# Reshaping an antibody against a TonB-dependent receptor

The surface this antibody covers is mostly beta strand, edged by loops, with exposed aromatic rings among polar and charged side chains. It belongs to a TonB-dependent receptor from Chromatiaceae. All structures and outcomes here are predicted by a model, and none is measured.

Target: MNTSTLIRIAAALLLAATLSNTQAASALQELAAADASFKYSAERDLWVQISAYDREGAPADLRTVEILEALNADGNETRVLERGLTDATGSFERKVRVPAATKQLTVRVGVLGITNTVTMNLDAGGTLTHTFE

Starting antibody: VH: DVQLQESGPSLVKPSQTLSLTCSVTGDSITSYFWSWIRKFPGNRLEYMGFVTTDDDTFYNPSLKSRISITRDTSKNQYYLDLNSVTTEDTATYYCANRTGVYWGQGTLVTVSA VL: DIVLTQSPATLSVTPGNSVSLSCRASQSINSFLHWYQQKSHESPRLLIKYATRLQSGIPSRFSGSGSGTDFTLSINSVETEDFGMYFCQQSINVLRTFGGGTKLEIK

Co-folded model of the target and the binder:
Amino acid sequence: MNTSTLIRIAAALLLAATLSNTQAASALQELAAADASFKYSAERDLWVQISAYDREGAPADLRTVEILEALNADGNETRVLERGLTDATGSFERKVRVPAATKQLTVRVGVLGITNTVTMNLDAGGTLTHTFE
Amino acid sequence: DVQLQESGPSLVKPSQTLSLTCSVTGDSITSYFWSWIRKFPGNRLEYMGFVTTDDDTFYNPSLKSRISITRDTSKNQYYLDLNSVTTEDTATYYCANRTGVYWGQGTLVTVSA
Amino acid sequence: DIVLTQSPATLSVTPGNSVSLSCRASQSINSFLHWYQQKSHESPRLLIKYATRLQSGIPSRFSGSGSGTDFTLSINSVETEDFGMYFCQQSINVLRTFGGGTKLEIK
Repeated sequence: MNTSTLIRIAAALLLAATLSNTQAASALQELAAADASFKYSAERDLWVQISAYDREGAPADLRTVEILEALNADGNETRVLERGLTDATGSFERKVRVPAATKQLTVRVGVLGITNTVTMNLDAGGTLTHTFE
Repeated sequence: DVQLQESGPSLVKPSQTLSLTCSVTGDSITSYFWSWIRKFPGNRLEYMGFVTTDDDTFYNPSLKSRISITRDTSKNQYYLDLNSVTTEDTATYYCANRTGVYWGQGTLVTVSA
Repeated sequence: DIVLTQSPATLSVTPGNSVSLSCRASQSINSFLHWYQQKSHESPRLLIKYATRLQSGIPSRFSGSGSGTDFTLSINSVETEDFGMYFCQQSINVLRTFGGGTKLEIK
């Protein structure tokens, strides 16, 4: 195989790798943009407002809060949409983007000795509000 | 103990931007959600908006195009900017944490030509 | 917006007597109703949170009741330092709203 052929093969392999990566990145960008555009037109913002008190009635500060959605109709497989901590007064607020067809969310708080999980129906007002105590 | 103090101009001309600072002492601003509330002449209170520990914001729809709330964690301060003010924006402005446990003393801002 | 209507607008009372202040919401807010006191030249002071829960450091002569749309702040044996404005505020929506206030004044 002569030197000119080797250079052409090497250039073609480098170009193919570059084009393949660029094509993959571009396709991922187009898929993400199309997916975001479709989901954005079929999605809405929801504010989740949580207050938590411990077993003794004191604010449950710096405790985990997880906002979950069901991945299947049975609700036995879930995804964490958002995770955070309550503030020093036991409060937590997060803006969550959900599919407009979403009917329920589950919220779980890392507090022992209370009912620490709730599943709530979404209302038309765009806010979910719950006190764990 | 946590203490809040509003600072900024007491007089602003119409069409200008009203800019206020809330200085927080006694704890980090990263430990709370922070609000701005104003009281108009005649004792009407209006909730203006708040900022989360993750820098998400909510603004009262009546102010949405004019209001900005931001934080500077290195200075332990958060801020209100209200653009294009009119005489109807004359009020006492309060900083407070979201649950209303801690409040500043309030600062009167008059909008007048 | 959720409208909170407070009544009466002004309430005159002799110290030592008891009073009740009303807050009515335009729609159900469950128990997400809070009470504040504001004296002249002071900032608001949280008294009652979640309709009935007394805030730390508030005297036990203050109490709250109600749920849904009808809420009451009660002051048992009013003291001279209790005179001033009282506001209710809802937190069921991310947009907080306040009532118009009740002025508690000496009779």

Numbering runs sequentially along each chain. Each round modifies the template, the best design so far.

## Round 1

Problem: Heavy-chain Thr57 grazes target Trp47, and light-chain Val94 rests against it. What does heavy-chain T57I/light-chain V94I do?

Solution: The pair is expected to reduce affinity sharply. Ile94 also reaches target Thr127, but heavy-chain Arg98 loses its hydrogen bond to target Gln49. Either replacement could be responsible.

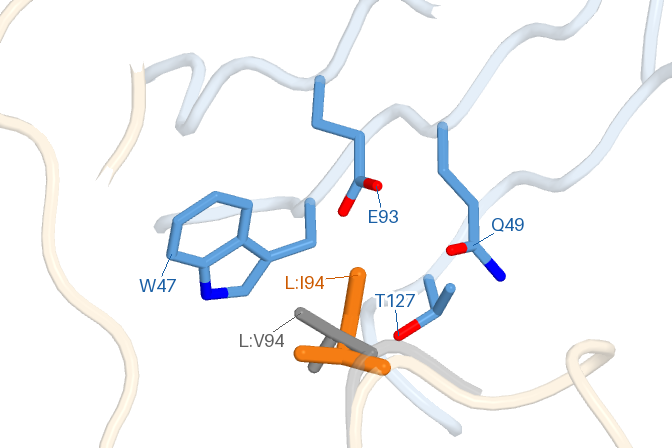
Light-chain V94I near target Trp47 and Thr127, with the old side chain gray, the new one orange and target residues blue. These views use one predicted model apiece and draw its polar contacts as dashes; the discussion ignores those that don't recur across predictions.

## Round 2

Problem: Light-chain Val94, in CDR-L3, meets target Trp47. How does V94F fare?

Solution: A steep reduction in affinity is expected, and the model cannot place the antibody reliably. Together with round 1, this suggests little room beyond valine.

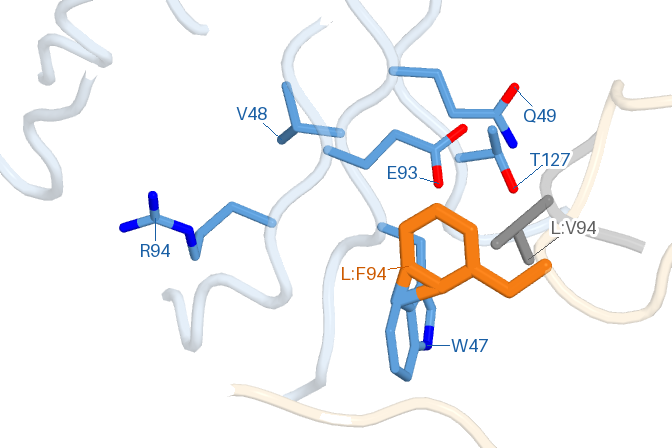
Light-chain V94F near target Trp47, Gln49 and Thr127.

## Round 3

Problem: Heavy-chain Phe50 lies against target Trp47 and Glu93, while heavy-chain Thr99 hydrogen-bonds to target Thr89. What follows from F50V/T99N?

Solution: It is expected to reduce affinity greatly, leaving no dependable pose. Lost aromatic packing is plausible, but neither replacement is isolated.

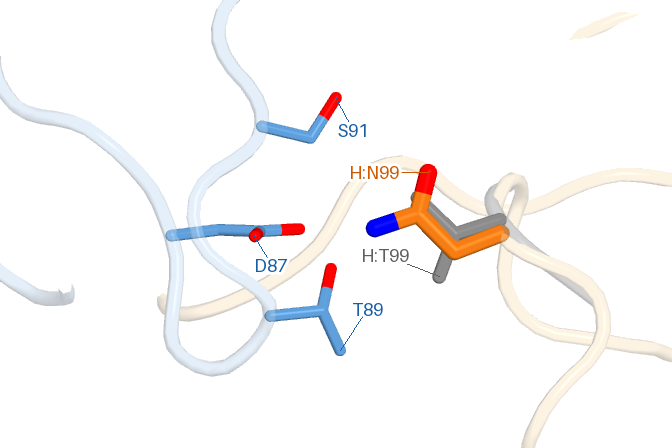
Heavy-chain T99N laid onto the template's pose, near target Asp87, Thr89 and Ser91.

## Round 4

Problem: Light-chain Arg96 hydrogen-bonds to target Gln49 and forms a salt bridge with target Glu93. What about R96L?

Solution: Expected affinity falls steeply, and the pose becomes uncertain. Leucine offers neither charge nor side-chain hydrogen bonds, probably leaving these polar partners unsatisfied.

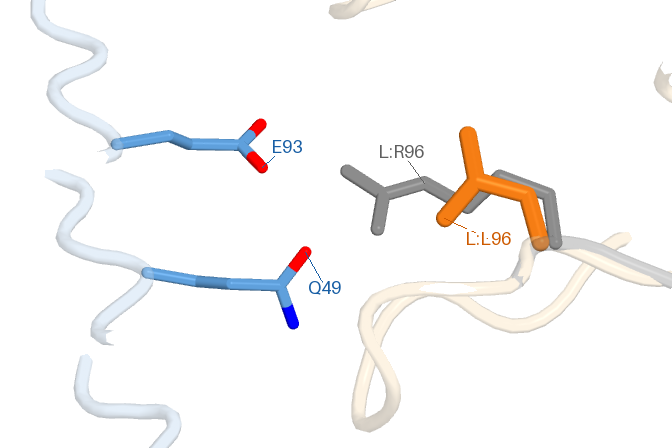
Light-chain R96L laid onto the template's pose, near target Gln49 and Glu93.

## Round 5

Problem: Heavy-chain Thr52 and Phe58, in CDR-H2, both lean on target Trp47. What does T52S/F58H change?

Solution: Affinity is expected to stay about level, so the template stands. Both smaller residues only brush Trp47, but a new salt bridge from heavy-chain Asp56 to target Lys95 may compensate.

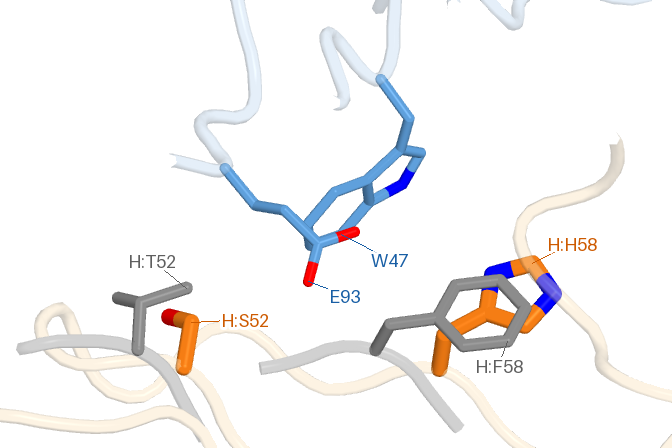
Heavy-chain T52S/F58H near target Trp47 and Glu93.

## Round 6

Problem: Heavy-chain Asn97 skims target Thr89, the hydrogen-bond partner of heavy-chain Thr99. How does N97S/T99F compare?

Solution: This pair is expected to reduce affinity. Ser97 makes no lasting contact, and Phe99 trades the hydrogen bond for packing against target Ser91. Neighboring CDR-H1 also loses contacts, which may contribute.

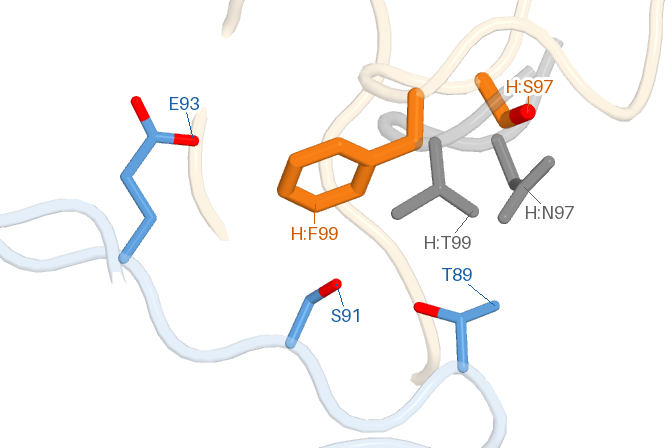
Heavy-chain N97S/T99F near target Thr89, Ser91 and Glu93.

## Round 7

Problem: Heavy-chain Ser31 shares a backbone hydrogen bond with target Ala88. Heavy-chain Arg98 hydrogen-bonds to target Gln49 and pairs with target Glu93. What comes of S31K/R98S?

Solution: Reduced affinity is expected. Lys31 only grazes target Asp87 and Ala88, and Ser98 disengages. The missing salt bridge is a likely contributor.

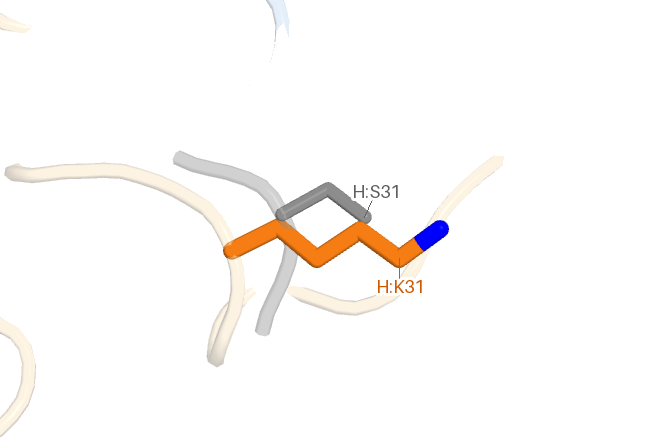
Heavy-chain S31K, with no target residue close enough to draw.

## Round 8

Problem: Light-chain Phe32, in CDR-L1, sits against target Thr129. What does the added hydroxyl of F32Y do?

Solution: It is expected to enhance affinity, and F32Y joins the template. The ring stays on Thr129 while Tyr32 hydrogen-bonds to the backbone and side chain of target Thr131. Tyrosine apparently adds polar anchoring without sacrificing packing.

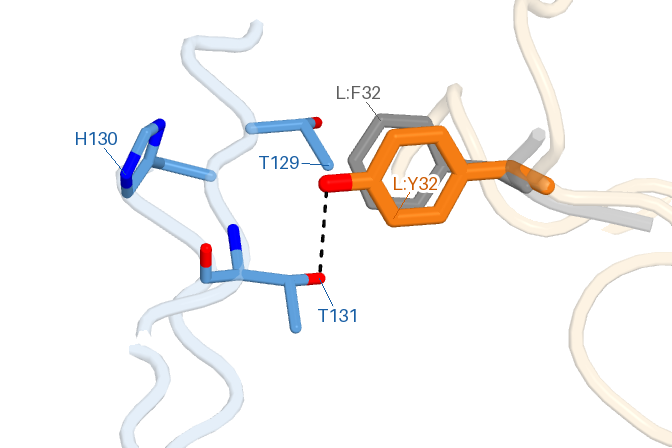
Light-chain F32Y near target Thr129, His130 and Thr131.

## Round 9

Problem: Heavy-chain Phe58 contacts target Trp47, and the backbone of light-chain Ser91 hydrogen-bonds to target Gln49. What happens with heavy-chain F58R/light-chain S91G?

Solution: The combination is expected to reduce affinity substantially. Arg58 still meets Trp47, but Gly91 loses the hydrogen bond. Glycine's flexibility may loosen CDR-L3, though the arginine could share the blame.

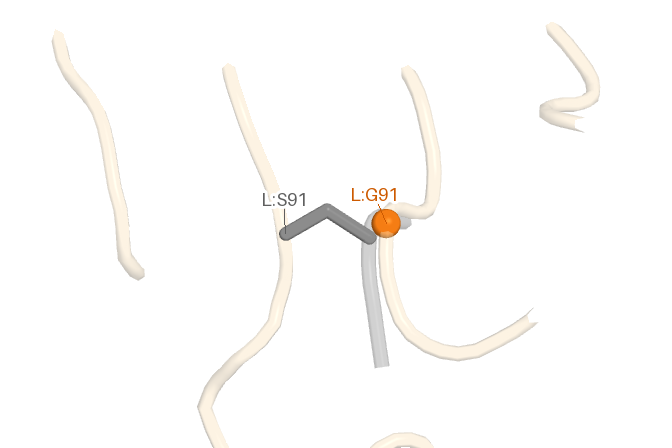
Light-chain S91G, with no target residue within drawing range.

## Round 10

Problem: Heavy-chain Phe33 covers target Asp87, Phe92 and Glu93, its backbone bonding to Asp87. Heavy-chain Tyr102 has no stable target contact. Where does F33N/Y102F lead?

Solution: Enhanced affinity is expected, and both replacements carry forward. Asn33 hydrogen-bonds to the Glu93 backbone, while Phe102 stays off the target. A small amide may suit this acidic patch better than a ring, although its effect is not isolated.

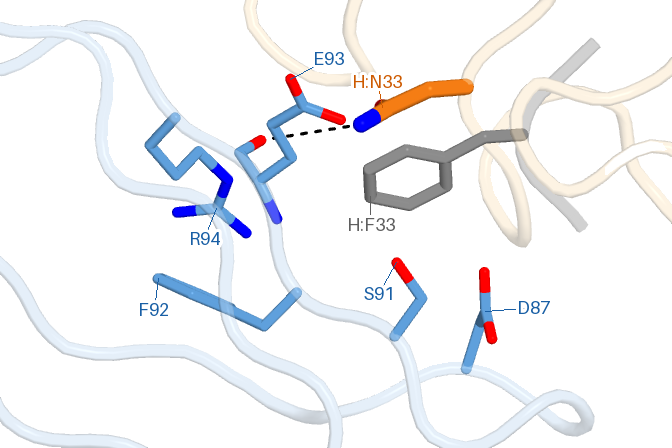
Heavy-chain F33N near target Asp87, Phe92 and Glu93.

## Round 11

Problem: Heavy-chain Ser31 now just brushes target Asp87, as heavy-chain Thr53 does target Arg94. What is the effect of S31R/T53F?

Solution: The pair is expected to enhance affinity and enters the template. Arg31 forms a salt bridge with target Asp61 and lies along Leu62 and Asp87. Phe53 settles against target Phe92 and Arg94. Both larger side chains seem to reach underused surface, so either could drive the gain.

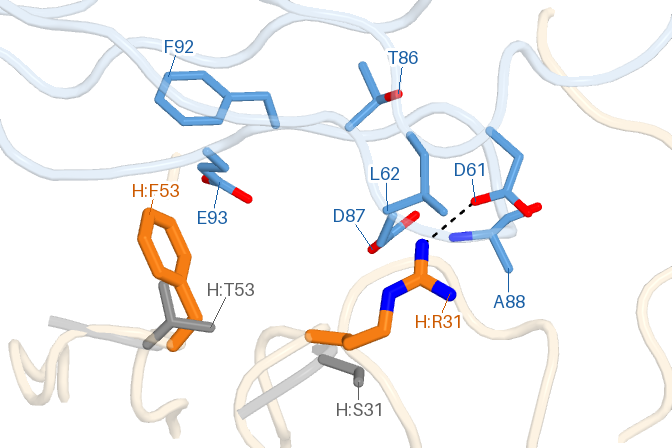
Heavy-chain S31R/T53F near target Asp61, Leu62, Asp87 and Phe92.

## Round 12

Problem: Heavy-chain Arg98, in CDR-H3, presses against target Glu93 in a salt bridge. How does R98G fare?

Solution: Alone, it is expected to reduce affinity. Gly98 makes no sustained contact, and light-chain Arg96 pairs with Glu93 instead, apparently without making up the loss. This supports the reading of round 7.

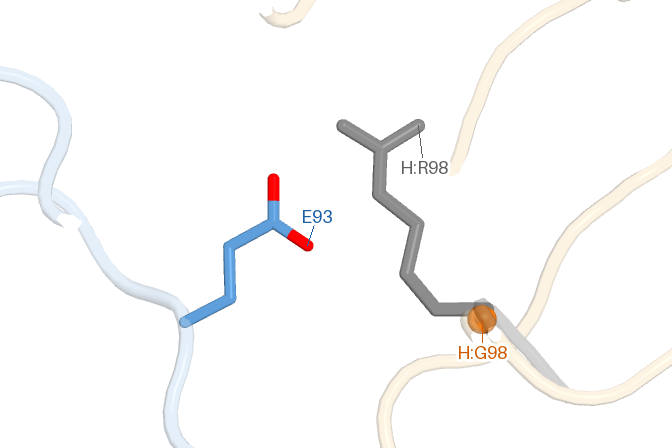
Heavy-chain R98G near target Glu93.

## Round 13

Problem: Heavy-chain Asn33 bonds to the target's Glu93 backbone. Light-chain Arg53 engages target Tyr53, the Gly57 backbone and Glu133. What does heavy-chain N33T/light-chain R53K bring?

Solution: A reduction in affinity is expected. Thr33 loses the hydrogen bond, and Lys53 keeps only the Glu133 salt bridge. Charge alone may not replace arginine's broad, hydrogen-bonding tip, but the two effects cannot be separated.

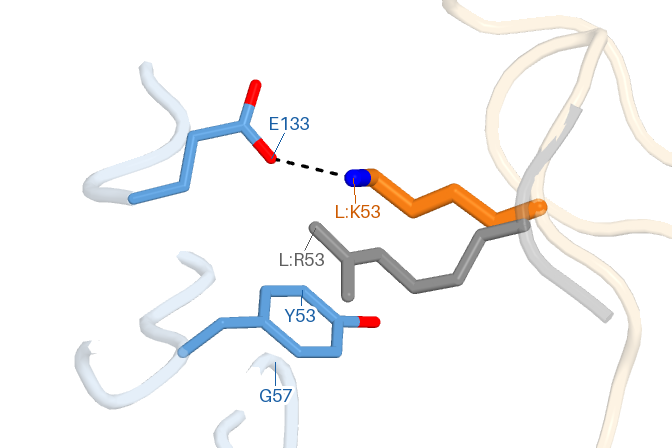
Light-chain R53K near target Tyr53, Gly57 and Glu133.

## Round 14

Problem: Heavy-chain Thr52 touches target Trp47, and light-chain Ser91 bonds through its backbone to target Gln49. What about heavy-chain T52K/light-chain S91N?

Solution: Expected affinity drops heavily. Asn91 retains its bond. Lys52 still touches Trp47 and takes over the Glu93 backbone bond from heavy-chain Asn33, but brings positive charge close to target Arg94. Repulsion may contribute.

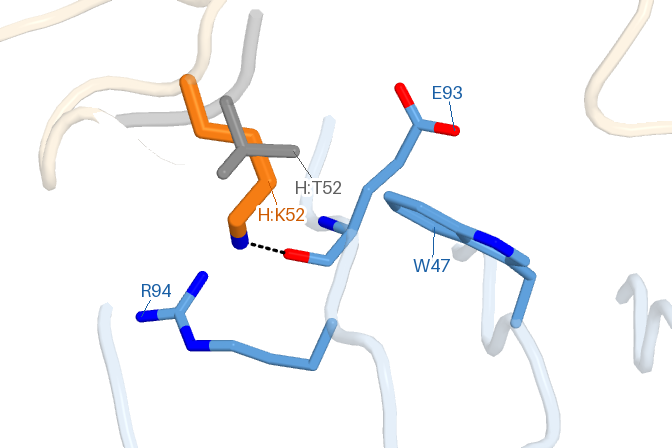
Heavy-chain T52K near target Trp47, Glu93 and Arg94.

## Round 15

Problem: Heavy-chain Asp54 forms a salt bridge with target Arg94. What does D54N do?

Solution: It is expected to reduce affinity. Asn54 scarcely reaches Arg94. Because the shapes are so similar, the lost negative charge is the likely cause.

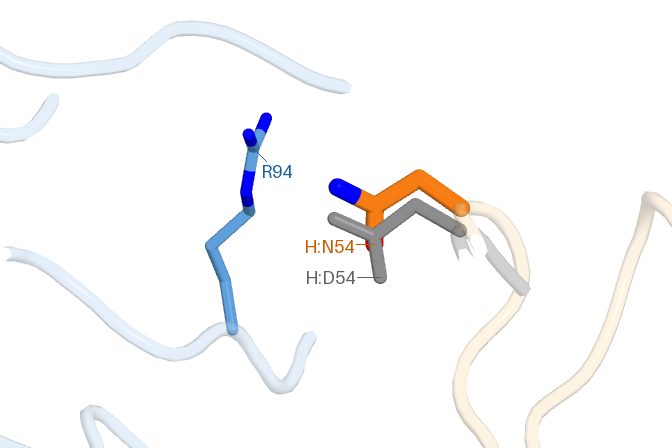
Heavy-chain D54N near target Arg94.

## Round 16

Problem: Heavy-chain Tyr32 rests on target Asp87 and Ala88, and light-chain Ser91 keeps its Gln49 bond. What follows from heavy-chain Y32E/light-chain S91A?

Solution: The pair is expected to reduce affinity severely, and no trustworthy pose emerges. Glutamate could repel Asp87, but every variant replacing light-chain Ser91 fares poorly, always alongside another replacement.

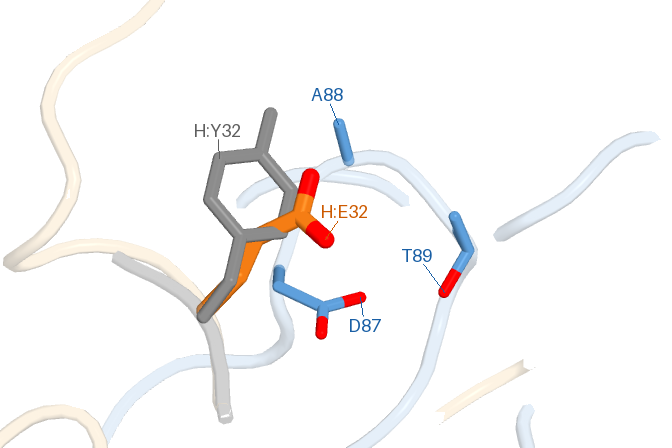
Heavy-chain Y32E near target Asp87, Ala88 and Thr89.

## What this target wants

The best design is the round 11 template, carrying heavy-chain S31R/F33N/T53F/Y102F and light-chain F32Y. Its modelled interface is confident, and its expected affinity is far above the starting antibody's.

Final antibody: VH: DVQLQESGPSLVKPSQTLSLTCSVTGDSITRYNWSWIRKFPGNRLEYMGFVTFDDDTFYNPSLKSRISITRDTSKNQYYLDLNSVTTEDTATYYCANRTGVFWGQGTLVTVSA VL: DIVLTQSPATLSVTPGNSVSLSCRASQSINSYLHWYQQKSHESPRLLIKYATRLQSGIPSRFSGSGSGTDFTLSINSVETEDFGMYFCQQSINVLRTFGGGTKLEIK

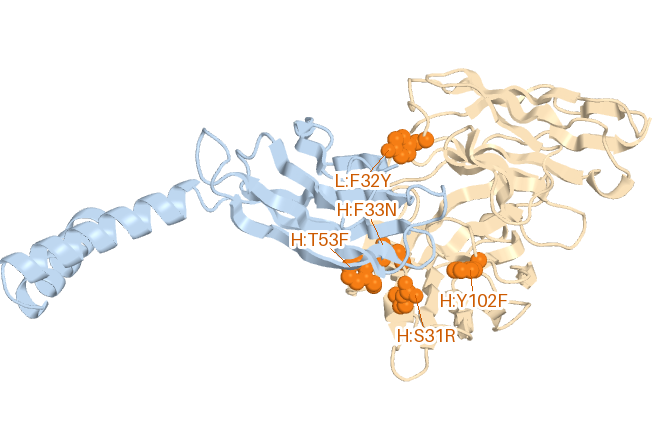
The whole final complex, with the target pale blue, the antibody pale orange and side chains differing from the start as orange spheres.

Single replacements give the clearest guidance. The predictions favor arginine at heavy-chain 98 and light-chain 96, facing target Glu93 and Gln49, and aspartate at heavy-chain 54, opposite target Arg94. They also favor tyrosine at light-chain 32 for target Thr131, and compact valine at light-chain 94 beside target Trp47.

Paired replacements more tentatively favor heavy-chain Arg31 reaching target Asp61, heavy-chain Asn33 bonding to the Glu93 backbone, and aromatic rings at heavy-chain 32, 50 and 53. They also support keeping heavy-chain Thr99 and light-chain Arg53 and Ser91.

The predictions argue against stripping those charges or enlarging light-chain 94 and, less firmly, against placing like charges beside target Arg94 or Asp87.